Reading the interface of a minibinder on a STAS domain-containing protein

The target is a STAS domain-containing protein from Hyphomicrobiales; the sequence shown may be one domain of it.

Target sequence: MPRSTETECGPCTTAEREAALGEDMIAAAPPRPETHAVVIGHRTLPLVLTLMHRGCAAVAGLQLGTRAPDSEPADLAWIADPRTDAELHAAMEAACHRIGPQGRVVLDVTSLAQAGGLAAVQRLITAFGLSVASIGDSSLHLILVATRAPTMARAA

Starting binder, 83 residues: SLTLEEDPEELLRIVMRSEDMKVKVDEKEFRDFSLKDFRHTLEYLYGEPLEKIYEKHGLNEDEIEDFFRGFKELFYRRLFENQ

The two are predicted to dock like this:
């Protein structure tokens, strides 16, 4: 039984969805104090602040549609709400240039999956040499966690 | 994690005082970060509706706007003046 009065919930606003995204992305792949993270999306600052609050060693925000600045290595890349295949492609390029063999990419693909289906998104992720390790489905977001695929020496 | 006993200005200073943490944000995105965006960020960092945050800290909207401007100034210096 709940111990407190039930909070009435209205329709989620864009900002409420964005803040809830941070919690969902953390739950999908919790950062560590030594994590170097990059956040790639349309508005990165709320997610950057979320990571600063949770704790990590470094966090950079990279807004979609801007040039990638000097790259620093990352252990974790968050890709927040790409809305087109071109945006996902650009975000994946930025993420993959930064992560190492042990790196993880956490992707909110809710908009793209609704528009063109999850299978197309997964194919693009695989084309970048990543393997989808998990698919989370919260009430608000479809979150993928992808890692570098194991070496396929006989296939290469 | 942030607690409700800390006022928003102190909490922003704690976030900014993560000096060991390297933080980079696009300058145009930071300049476009609005008071509305700040309010929503506070709600999610504290896990409370903004009205409750005001009430528990004895704050009003003018004070939140002052905190927002202080946040923008302090964080701008951290992000862009230490080239």
């Amino acid at each position: 039984m709940p111990r407190s009065t039930e909070t009435e919930c209205g329709p989620c606003t864009t900002a409420e969805r964005e803040a809830a995204l941070g919690e969902d992305m953390i739950a999908a792949a919790p950062p560590r104090p030594e994590t170097h993270a990059v956040v790639i999306g349309h508005r990165t600052l709320p997610l950057v602040l979320t990571l600063m609050h949770r704790g990590c060693a470094a966090v950079a925000g990279l807004q979609l549609g801007t040039r990638a600045p000097d790259s620093e290595p990352a252990d974790l890349a968050w890709i927040a709400d790409p809305r087109t295949d071109a945006e996902l492609h650009a975000a994946m390029e930025a993420a993959c240039h930064r992560i190492g063999p042990q790196g993880r990419v956490v992707l909110d693909v809710t908009s793209l999956a609704q528009a063109g289906g999850l299978a197309a998104v997964q194919r693009l992720i695989t084309a970048f040499g990543l393997s989808v390790a998990s698919i989370g489905d919260s009430s608000l977001h479809l979150i993928l966690v992808a890692t570098r695929a194991p070496t396929m020496a006989r296939a290469a | 994690s942030l607690t409700l006993e800390e006022d928003p200005e102190e909490l922003l200073r704690i976030v900014m005082r993560s000096e060991d943490m390297k933080v980079k944000v696009d300058e145009k995105e930071f300049r476009d970060f609005s008071l509305k965006d700040f309010r929503h960020t506070l709600e999610y960092l504290y896990g409370e509706p903004l009205e409750k945050i005001y009430e528990k800290h004895g704050l009003n909207e003018d004070e939140i706007e002052d905190f927002f401007r202080g946040f923008k100034e302090l964080f701008y210096r951290r992000l862009f003046e230490n080239q």

Structures and outcomes alike are computed, not measured: each reported effect rests on how a structure prediction model scores the interface.

Step 1. The starting design is the first incumbent. Its Lys22, on a strand, pairs backbone to backbone with target Ala57 and Val59 and lies against Ala58. Val25, in a loop, packs on target Leu45 and Val48, and helical Asp37 forms a salt bridge with target Arg43. What happens when K22I, V25F and D37Q are made together?

Result: The trio is predicted to destabilize the complex greatly, so the incumbent stays. The model finds no reliable placement for the variant, leaving no new contacts to read. One likely contributor is D37Q, since neutral Gln cannot form a salt bridge with Arg43.

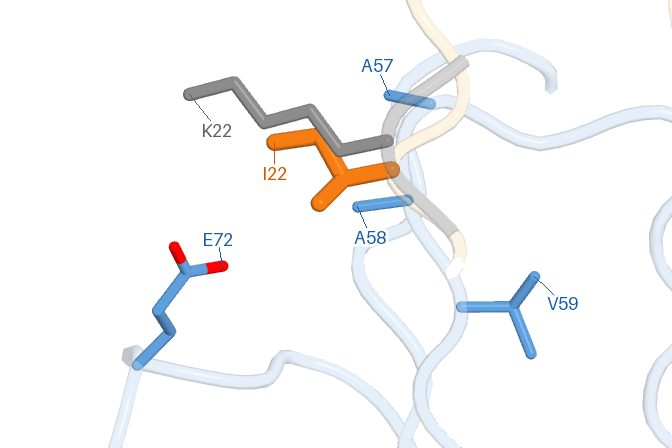
K22I, with old Lys22 in gray and new Ile22 in orange, laid onto the earlier design's pose beside target Ala57, Ala58, Val59 and Glu72 in blue. In every panel, a dashed line is a polar contact in that particular model; only those that persist from model to model count as bonds in the text.

Step 2. Binder Glu29, on a helix, packs on target Arg43, Thr44 and Gln63; its side chain also hydrogen-bonds to Thr44 and to the backbone of Thr44 and Leu45. Loop residue Asp26 only grazes Gly61 and Gln63, while Phe71, on the last helix, packs on Leu49. How does the complex respond to D26Q, E29Y and F71M?

Result: This set, too, is predicted to destabilize the complex by a large margin, and the incumbent is kept. No trustworthy pose emerges. Tyr lacks the acid group through which Glu29 bonds, which may be part of the problem, though the three mutations are not separated.

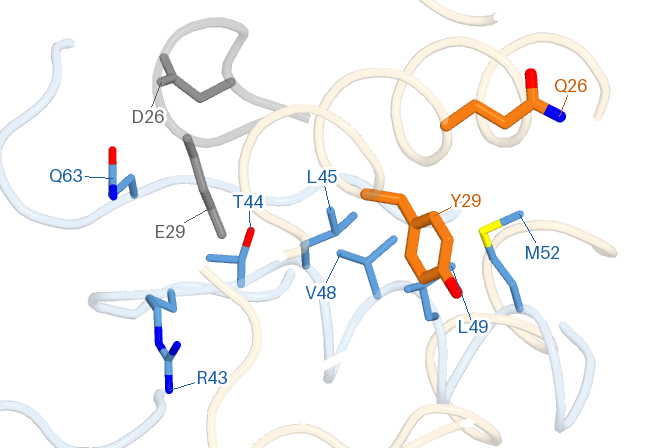
E29Y and D26Q laid onto the earlier design's pose, with target Arg43, Thr44, Leu45, Val48, Leu49, Met52 and Gln63.

Step 3. Now three positions become Thr: V25T, E29T and Y44T. Val25 and Glu29 have the contacts already described, and helical Tyr44 packs on target Ala19. Can a small, polar side chain serve at all three?

Result: The complex is predicted to be strongly destabilized, and the incumbent is unchanged. Thr25 makes only slight contact with Leu45 and Gly61. Thr29 keeps one hydrogen bond, to Gln63. Thr44 bonds to the backbone of Ala19 and packs on Glu23. Binder residues 15 to 17 gain contacts with Met52 and His53, yet these do not compensate, perhaps because Thr is too small to replace what Glu29 and Val25 provided.

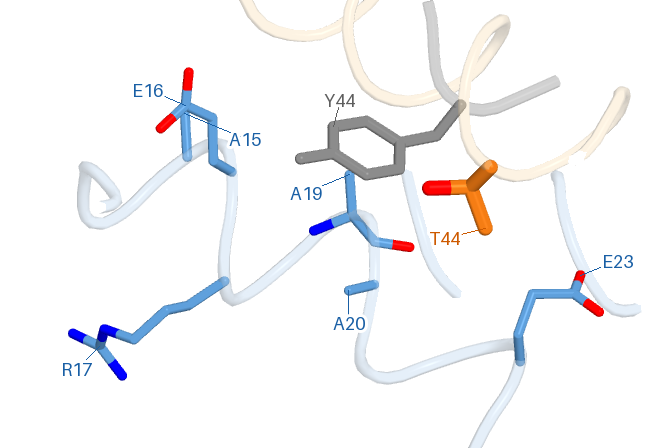
Y44T, with target Ala15, Glu16, Arg17, Ala19, Ala20 and Glu23.

Step 4. Arg17, in a loop, has no lasting contact with the target. On one helix, His40 packs on target Ala15 and Thr41 on Leu49. What do R17K, H40N and T41F do together?

Result: The three are predicted to stabilize the complex, and all are carried forward in a new incumbent. Lys17 packs on His53 and Gly55, Asn40 only brushes Ala15, and Phe41 still packs on Leu49. Nearby, Val15 gains a backbone pairing with His53 and Met16 packs on Met52, while Val23, Phe33 and Tyr44 each lose a contact. Phe41's larger nonpolar surface may help, but the gain belongs to the set.

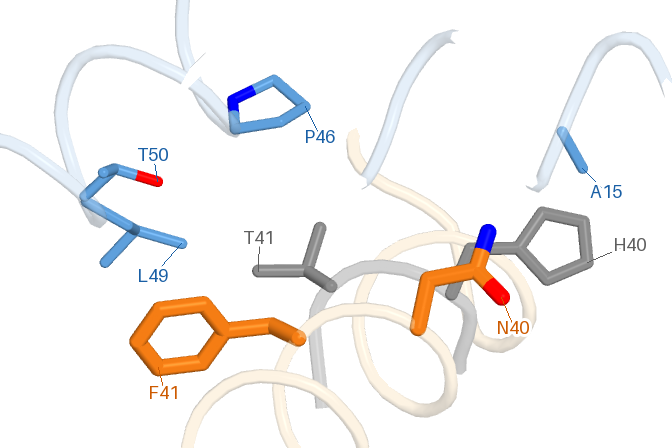
H40N and T41F, with target Ala15, Pro46, Leu49 and Thr50.

Step 5. In this incumbent, loop residue Met16 packs on target Met52, and Phe33, in another loop, packs on Leu45 and Leu49. What follows from M16Y and F33E, the second of which trades an aromatic ring for a negative charge?

Result: The pair is predicted to stabilize the complex further and becomes the incumbent. Tyr16 still packs on Met52. Glu33 forms a salt bridge with Arg43 and keeps its contact with Leu45, while Asp37 gives up its own salt bridge with Arg43. Opposite charges meeting at Glu33 offer a plausible reason, though M16Y was not tested apart.

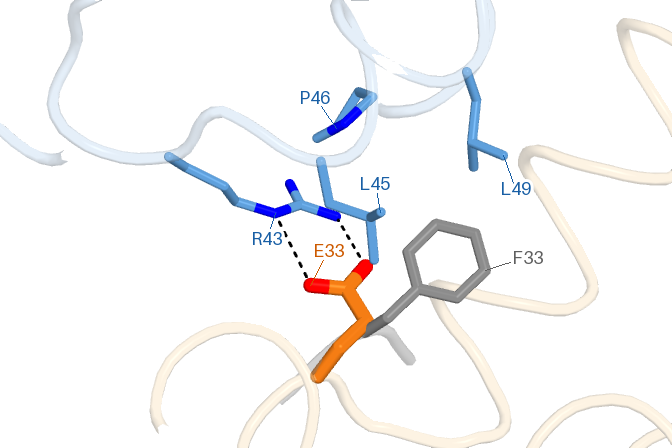
F33E, with target Arg43, Leu45, Pro46 and Leu49.

Step 6. Phe38, on a helix, packs on target Leu45, and Phe75, on the last helix, packs on Leu49 and Met52. Glu33 has its salt bridge with Arg43. What is the effect of E33Q, F38D and F75A?

Result: A large loss: the trio is predicted to destabilize the complex, and the incumbent stands. The binder shifts on the target, and none of the three new residues holds a lasting contact. Removing two aromatic rings from a nonpolar patch probably matters, but E33Q came along with them.

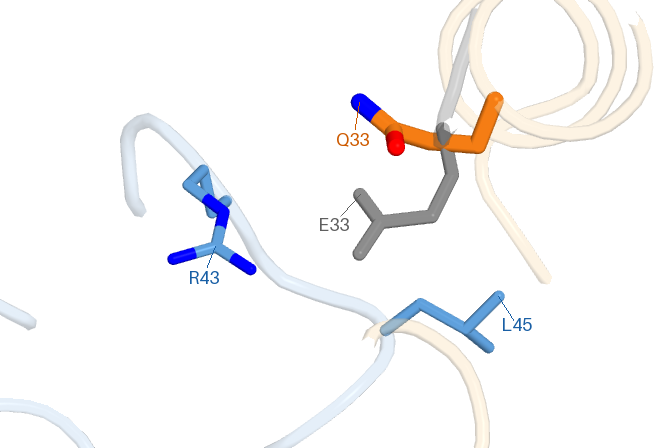
E33Q, with target Arg43 and Leu45.

Step 7. Consider the two acids near target Arg43. Glu29 packs there and bonds to Thr44 and the backbone of Thr44 and Leu45; Glu33 forms the salt bridge. Can the binder do without both charges, through E29A and E33Q?

Result: Apparently not; the pair is predicted to destabilize the complex heavily, and the incumbent remains. The model offers no dependable pose. Losing both negative charges beside Arg43 is a reasonable explanation, without showing which loss costs more.

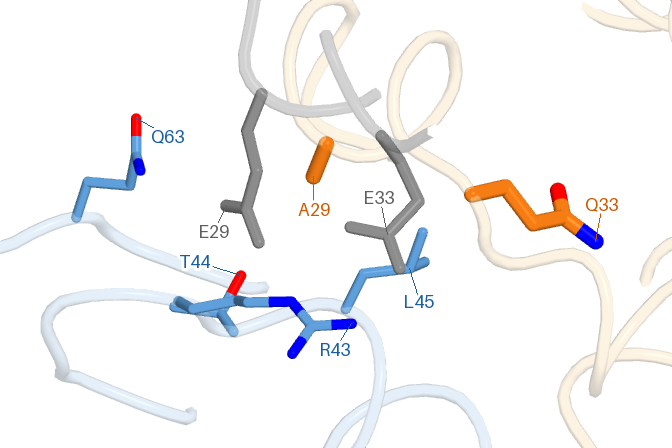
E29A and E33Q laid onto the earlier design's pose, with target Arg43, Thr44, Leu45 and Gln63.

Step 8. Three nonpolar contacts with target Met52 come from Tyr16, Met21 and Val23; Val23, on a strand, also touches Val59. Do Y16L, M21V and V23L, which keep the positions largely nonpolar, preserve the fit?

Result: They are predicted to destabilize the complex severely, so none is kept. All three new residues still pack on Met52, and Leu23 adds Val48 but loses Val59. Val15, Leu42 and Phe75 each lose a contact elsewhere. Changed side-chain sizes may disturb the packing, though the contacts only partly explain so large a drop.

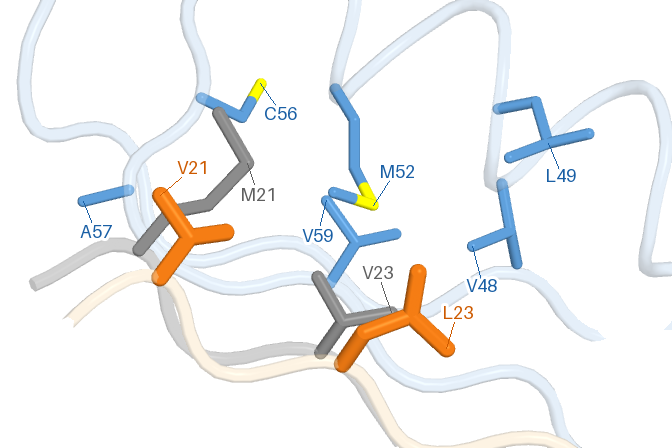
V23L and M21V, with target Val48, Leu49, Met52, Cys56, Ala57 and Val59.

Step 9. Val15, at a helix end, packs on target Met52, and Val23 packs on Met52 and Val59. What if both turn polar, as V15S and V23D?

Result: The complex is predicted to be destabilized by a wide margin, and the incumbent holds. No pose can be relied on. A charged Asp facing Met52 and Val59 is poorly matched to nonpolar neighbors, a likely though unisolated cause.

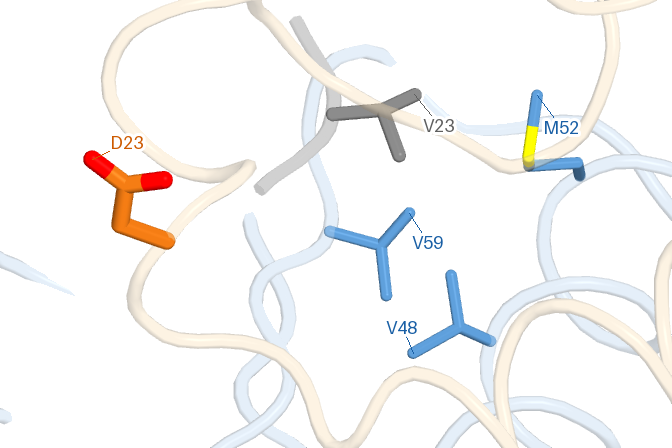
V23D laid onto the earlier design's pose, with target Val48, Met52 and Val59.

Step 10. Leu45, on a helix, packs on target Leu49 and His53, and its backbone hydrogen-bonds to His53. Asp37 now barely reaches Arg43, and Glu29 keeps its full set of contacts. How do E29D, D37P and L45W fare?

Result: Badly: together they are predicted to destabilize the complex to a large degree, and the incumbent is retained. Again the pose is unresolved. Asp keeps Glu29's charge but is shorter, so it may not reach the same partners; the other two mutations could matter as much.

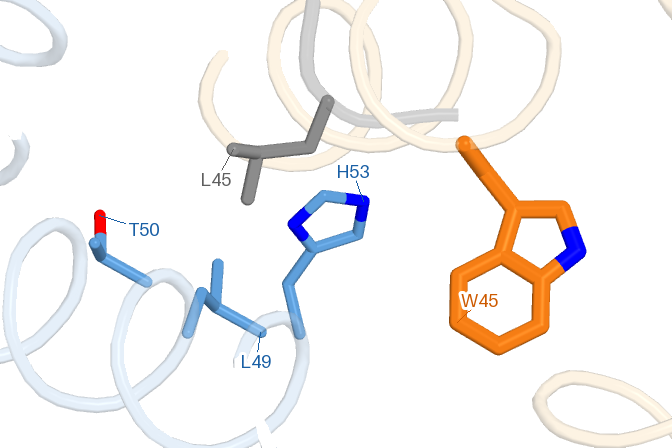
L45W laid onto the earlier design's pose, with target Leu49, Thr50 and His53.

Step 11. Phe41 now packs on target Ala15, Glu18, Ala19, Pro46 and Leu49. Pro8 and Gly58 have no lasting target contact. What changes with P8E, F41T and G58N?

Result: Very little; the set is predicted to leave the complex's stability about the same, and the incumbent is not replaced. Thr41 keeps Pro46 and Leu49 but loses the other three, while Asp37 regains its salt bridge with Arg43. That regained charge pair may offset the lost packing.

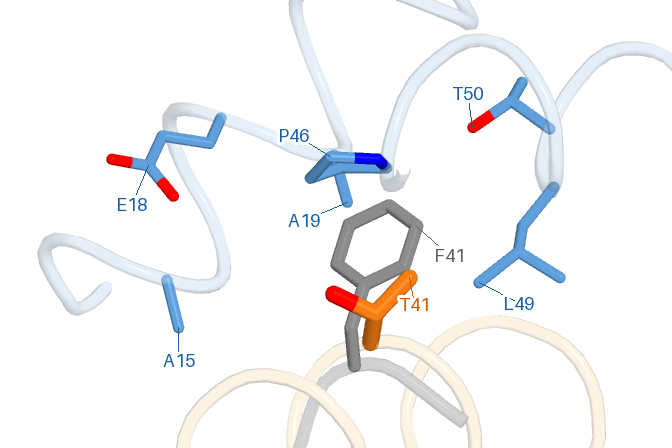
F41T, with target Ala15, Glu18, Ala19, Pro46, Leu49 and Thr50.

Step 12. Lys17 hydrogen-bonds through its side chain to the backbone of target His53 and packs on His53 and Gly55. What happens when K17I is joined with F41L, at the Phe41 just described?

Result: The pair is predicted to destabilize the complex greatly and is dropped, with no settled pose to examine. Ile cannot make Lys17's side-chain hydrogen bond. Since position 41 tolerated Thr in the previous set, K17I is the likelier culprit, though this remains unproven.

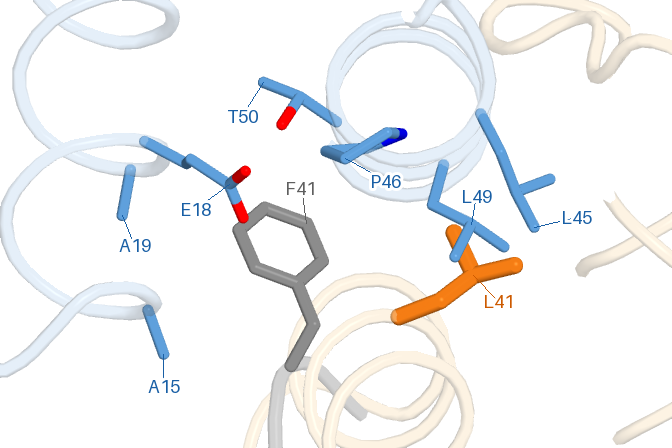
F41L laid onto the earlier design's pose, with target Ala15, Glu18, Ala19, Leu45, Pro46, Leu49 and Thr50.

Step 13. Tyr16 packs on target Met52, Phe75 on Leu49 and Met52, and Asp37 sits at the edge of Arg43. Can Y16H, D37N and F75Y stand in for them?

Result: The prediction is a strongly destabilized complex, and the incumbent survives. The model cannot place this variant with confidence. All three mutations alter polarity or charge; F75Y, for one, brings a hydroxyl toward nonpolar Leu49 and Met52, which may be unfavorable.

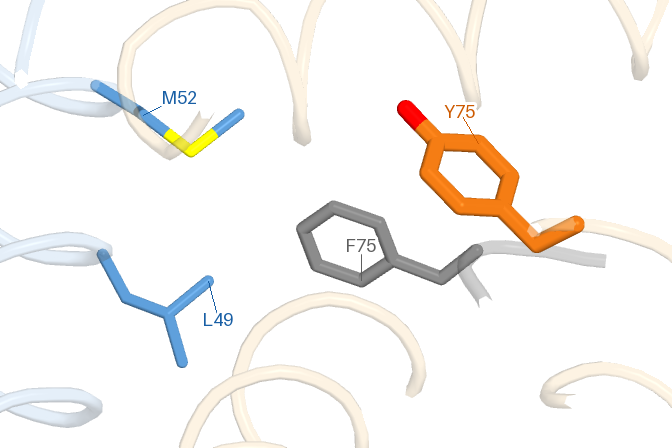
F75Y laid onto the earlier design's pose, with target Leu49 and Met52.

Step 14. Val25 packs on target Leu45 and Val48, and Tyr44 on Glu16 and Ala19. What do the smaller, polar replacements V25S and Y44N do?

Result: Both go, because the pair is predicted to destabilize the complex by a large amount. No firm pose is found. Ser offers little nonpolar surface to Leu45 and Val48, a probable weakness, but Y44N may share the blame.

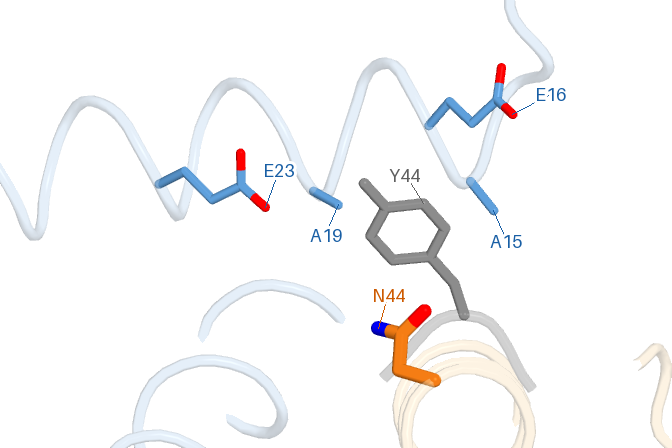
Y44N laid onto the earlier design's pose, with target Ala15, Glu16, Ala19 and Glu23.

Step 15. Positions 17, 41 and 75 return, with their incumbent contacts intact. What is the outcome of K17R, F41T and F75M?

Result: Stability is predicted to be essentially unchanged, and the incumbent stays. Arg17 keeps the hydrogen bond to the His53 backbone and packs on Gly55; Thr41 keeps Pro46 and Leu49; Met75 keeps Leu49 and Met52. The replacements at 17 and 75 preserve charge and nonpolar character respectively, which fits the small effect.

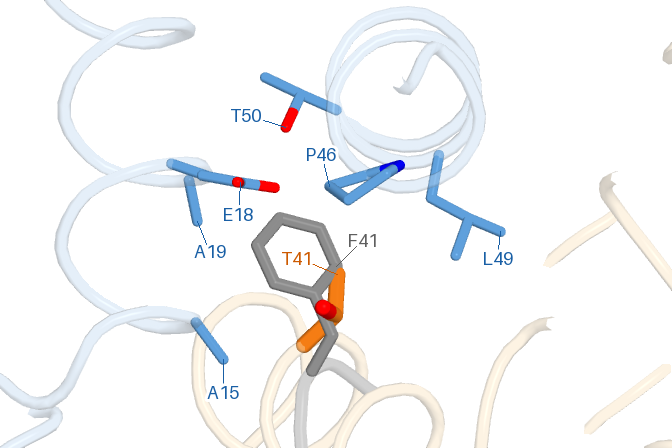
F41T, with target Ala15, Glu18, Ala19, Pro46, Leu49 and Thr50.

Step 16. Val15 and Met21 pack on target Met52. Lys24, on a strand, pairs backbone to backbone with Val59 and Gly61, packs on Ala60 and forms a salt bridge with Glu72. What do V15L, M21W and K24N bring?

Result: The trio is predicted to destabilize the complex strongly, so the incumbent is unchanged. Leu15 still packs on Met52, and Trp21 gains Cys56, Ala57 and a hydrogen bond to the Cys56 backbone. Asn24 keeps its strand pairing but, being neutral, loses the salt bridge. That loss may contribute; the added Trp contacts evidently do not rescue the design.

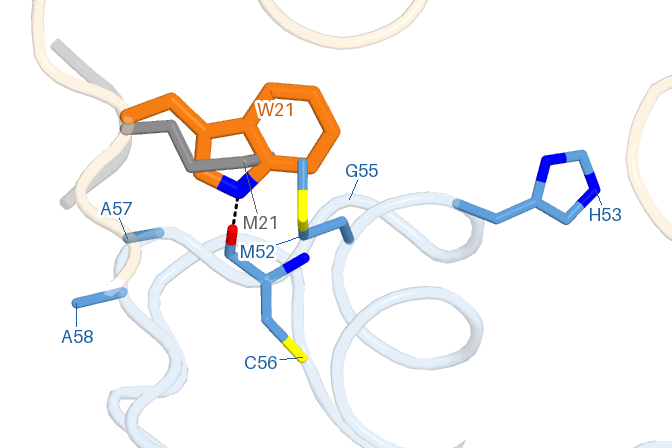
M21W, with target Met52, His53, Gly55, Cys56, Ala57 and Ala58.

The overall best is therefore the step 5 design, carrying R17K, H40N, T41F, M16Y and F33E, and predicted to form a far more stable complex than the start.

Final binder: SLTLEEDPEELLRIVYKSEDMKVKVDEKEFRDESLKDFRNFLEYLYGEPLEKIYEKHGLNEDEIEDFFRGFKELFYRRLFENQ

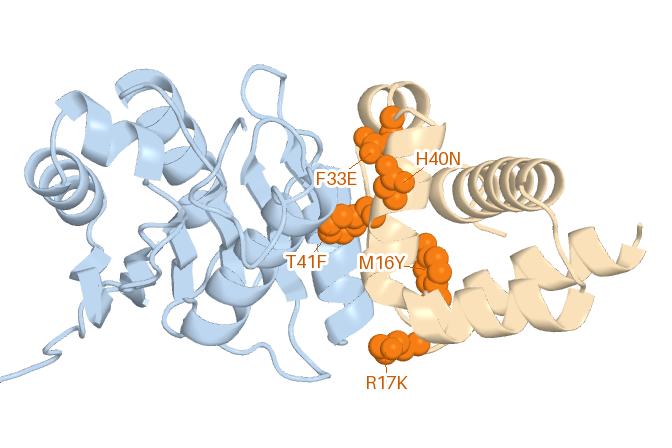
The whole final complex, target pale blue and binder pale orange, with the side chains that differ from the start as orange spheres.

What does this target want from a binder? The predictions favor acids facing target Arg43 and Thr44: Glu at 29, where Tyr, Thr, Ala and Asp all appear in failing sets, and Glu at 33, where Gln does too. They favor nonpolar side chains against Leu45, Val48, Leu49 and Met52, from binder positions 15, 21, 23, 25, 38 and 75. Position 75 accepts Met in place of Phe, while Ala and Tyr occur only in failing sets. Size seems to matter as well as polarity, since nonpolar swaps at 15, 21, 23 and 25 also sit in failing sets.

Position 17 suits Lys or Arg, which can bond to the His53 backbone; Ile is doubtful. Position 41 is more forgiving, accepting Phe or Thr. On the strand, Lys24 pairs with Glu72 and is best left alone. Avoid stripping charge near Arg43 or Glu72, and avoid placing polar or charged groups against the nonpolar patch. Most of these mutations were tested in groups, so the blame assigned to any single one remains tentative.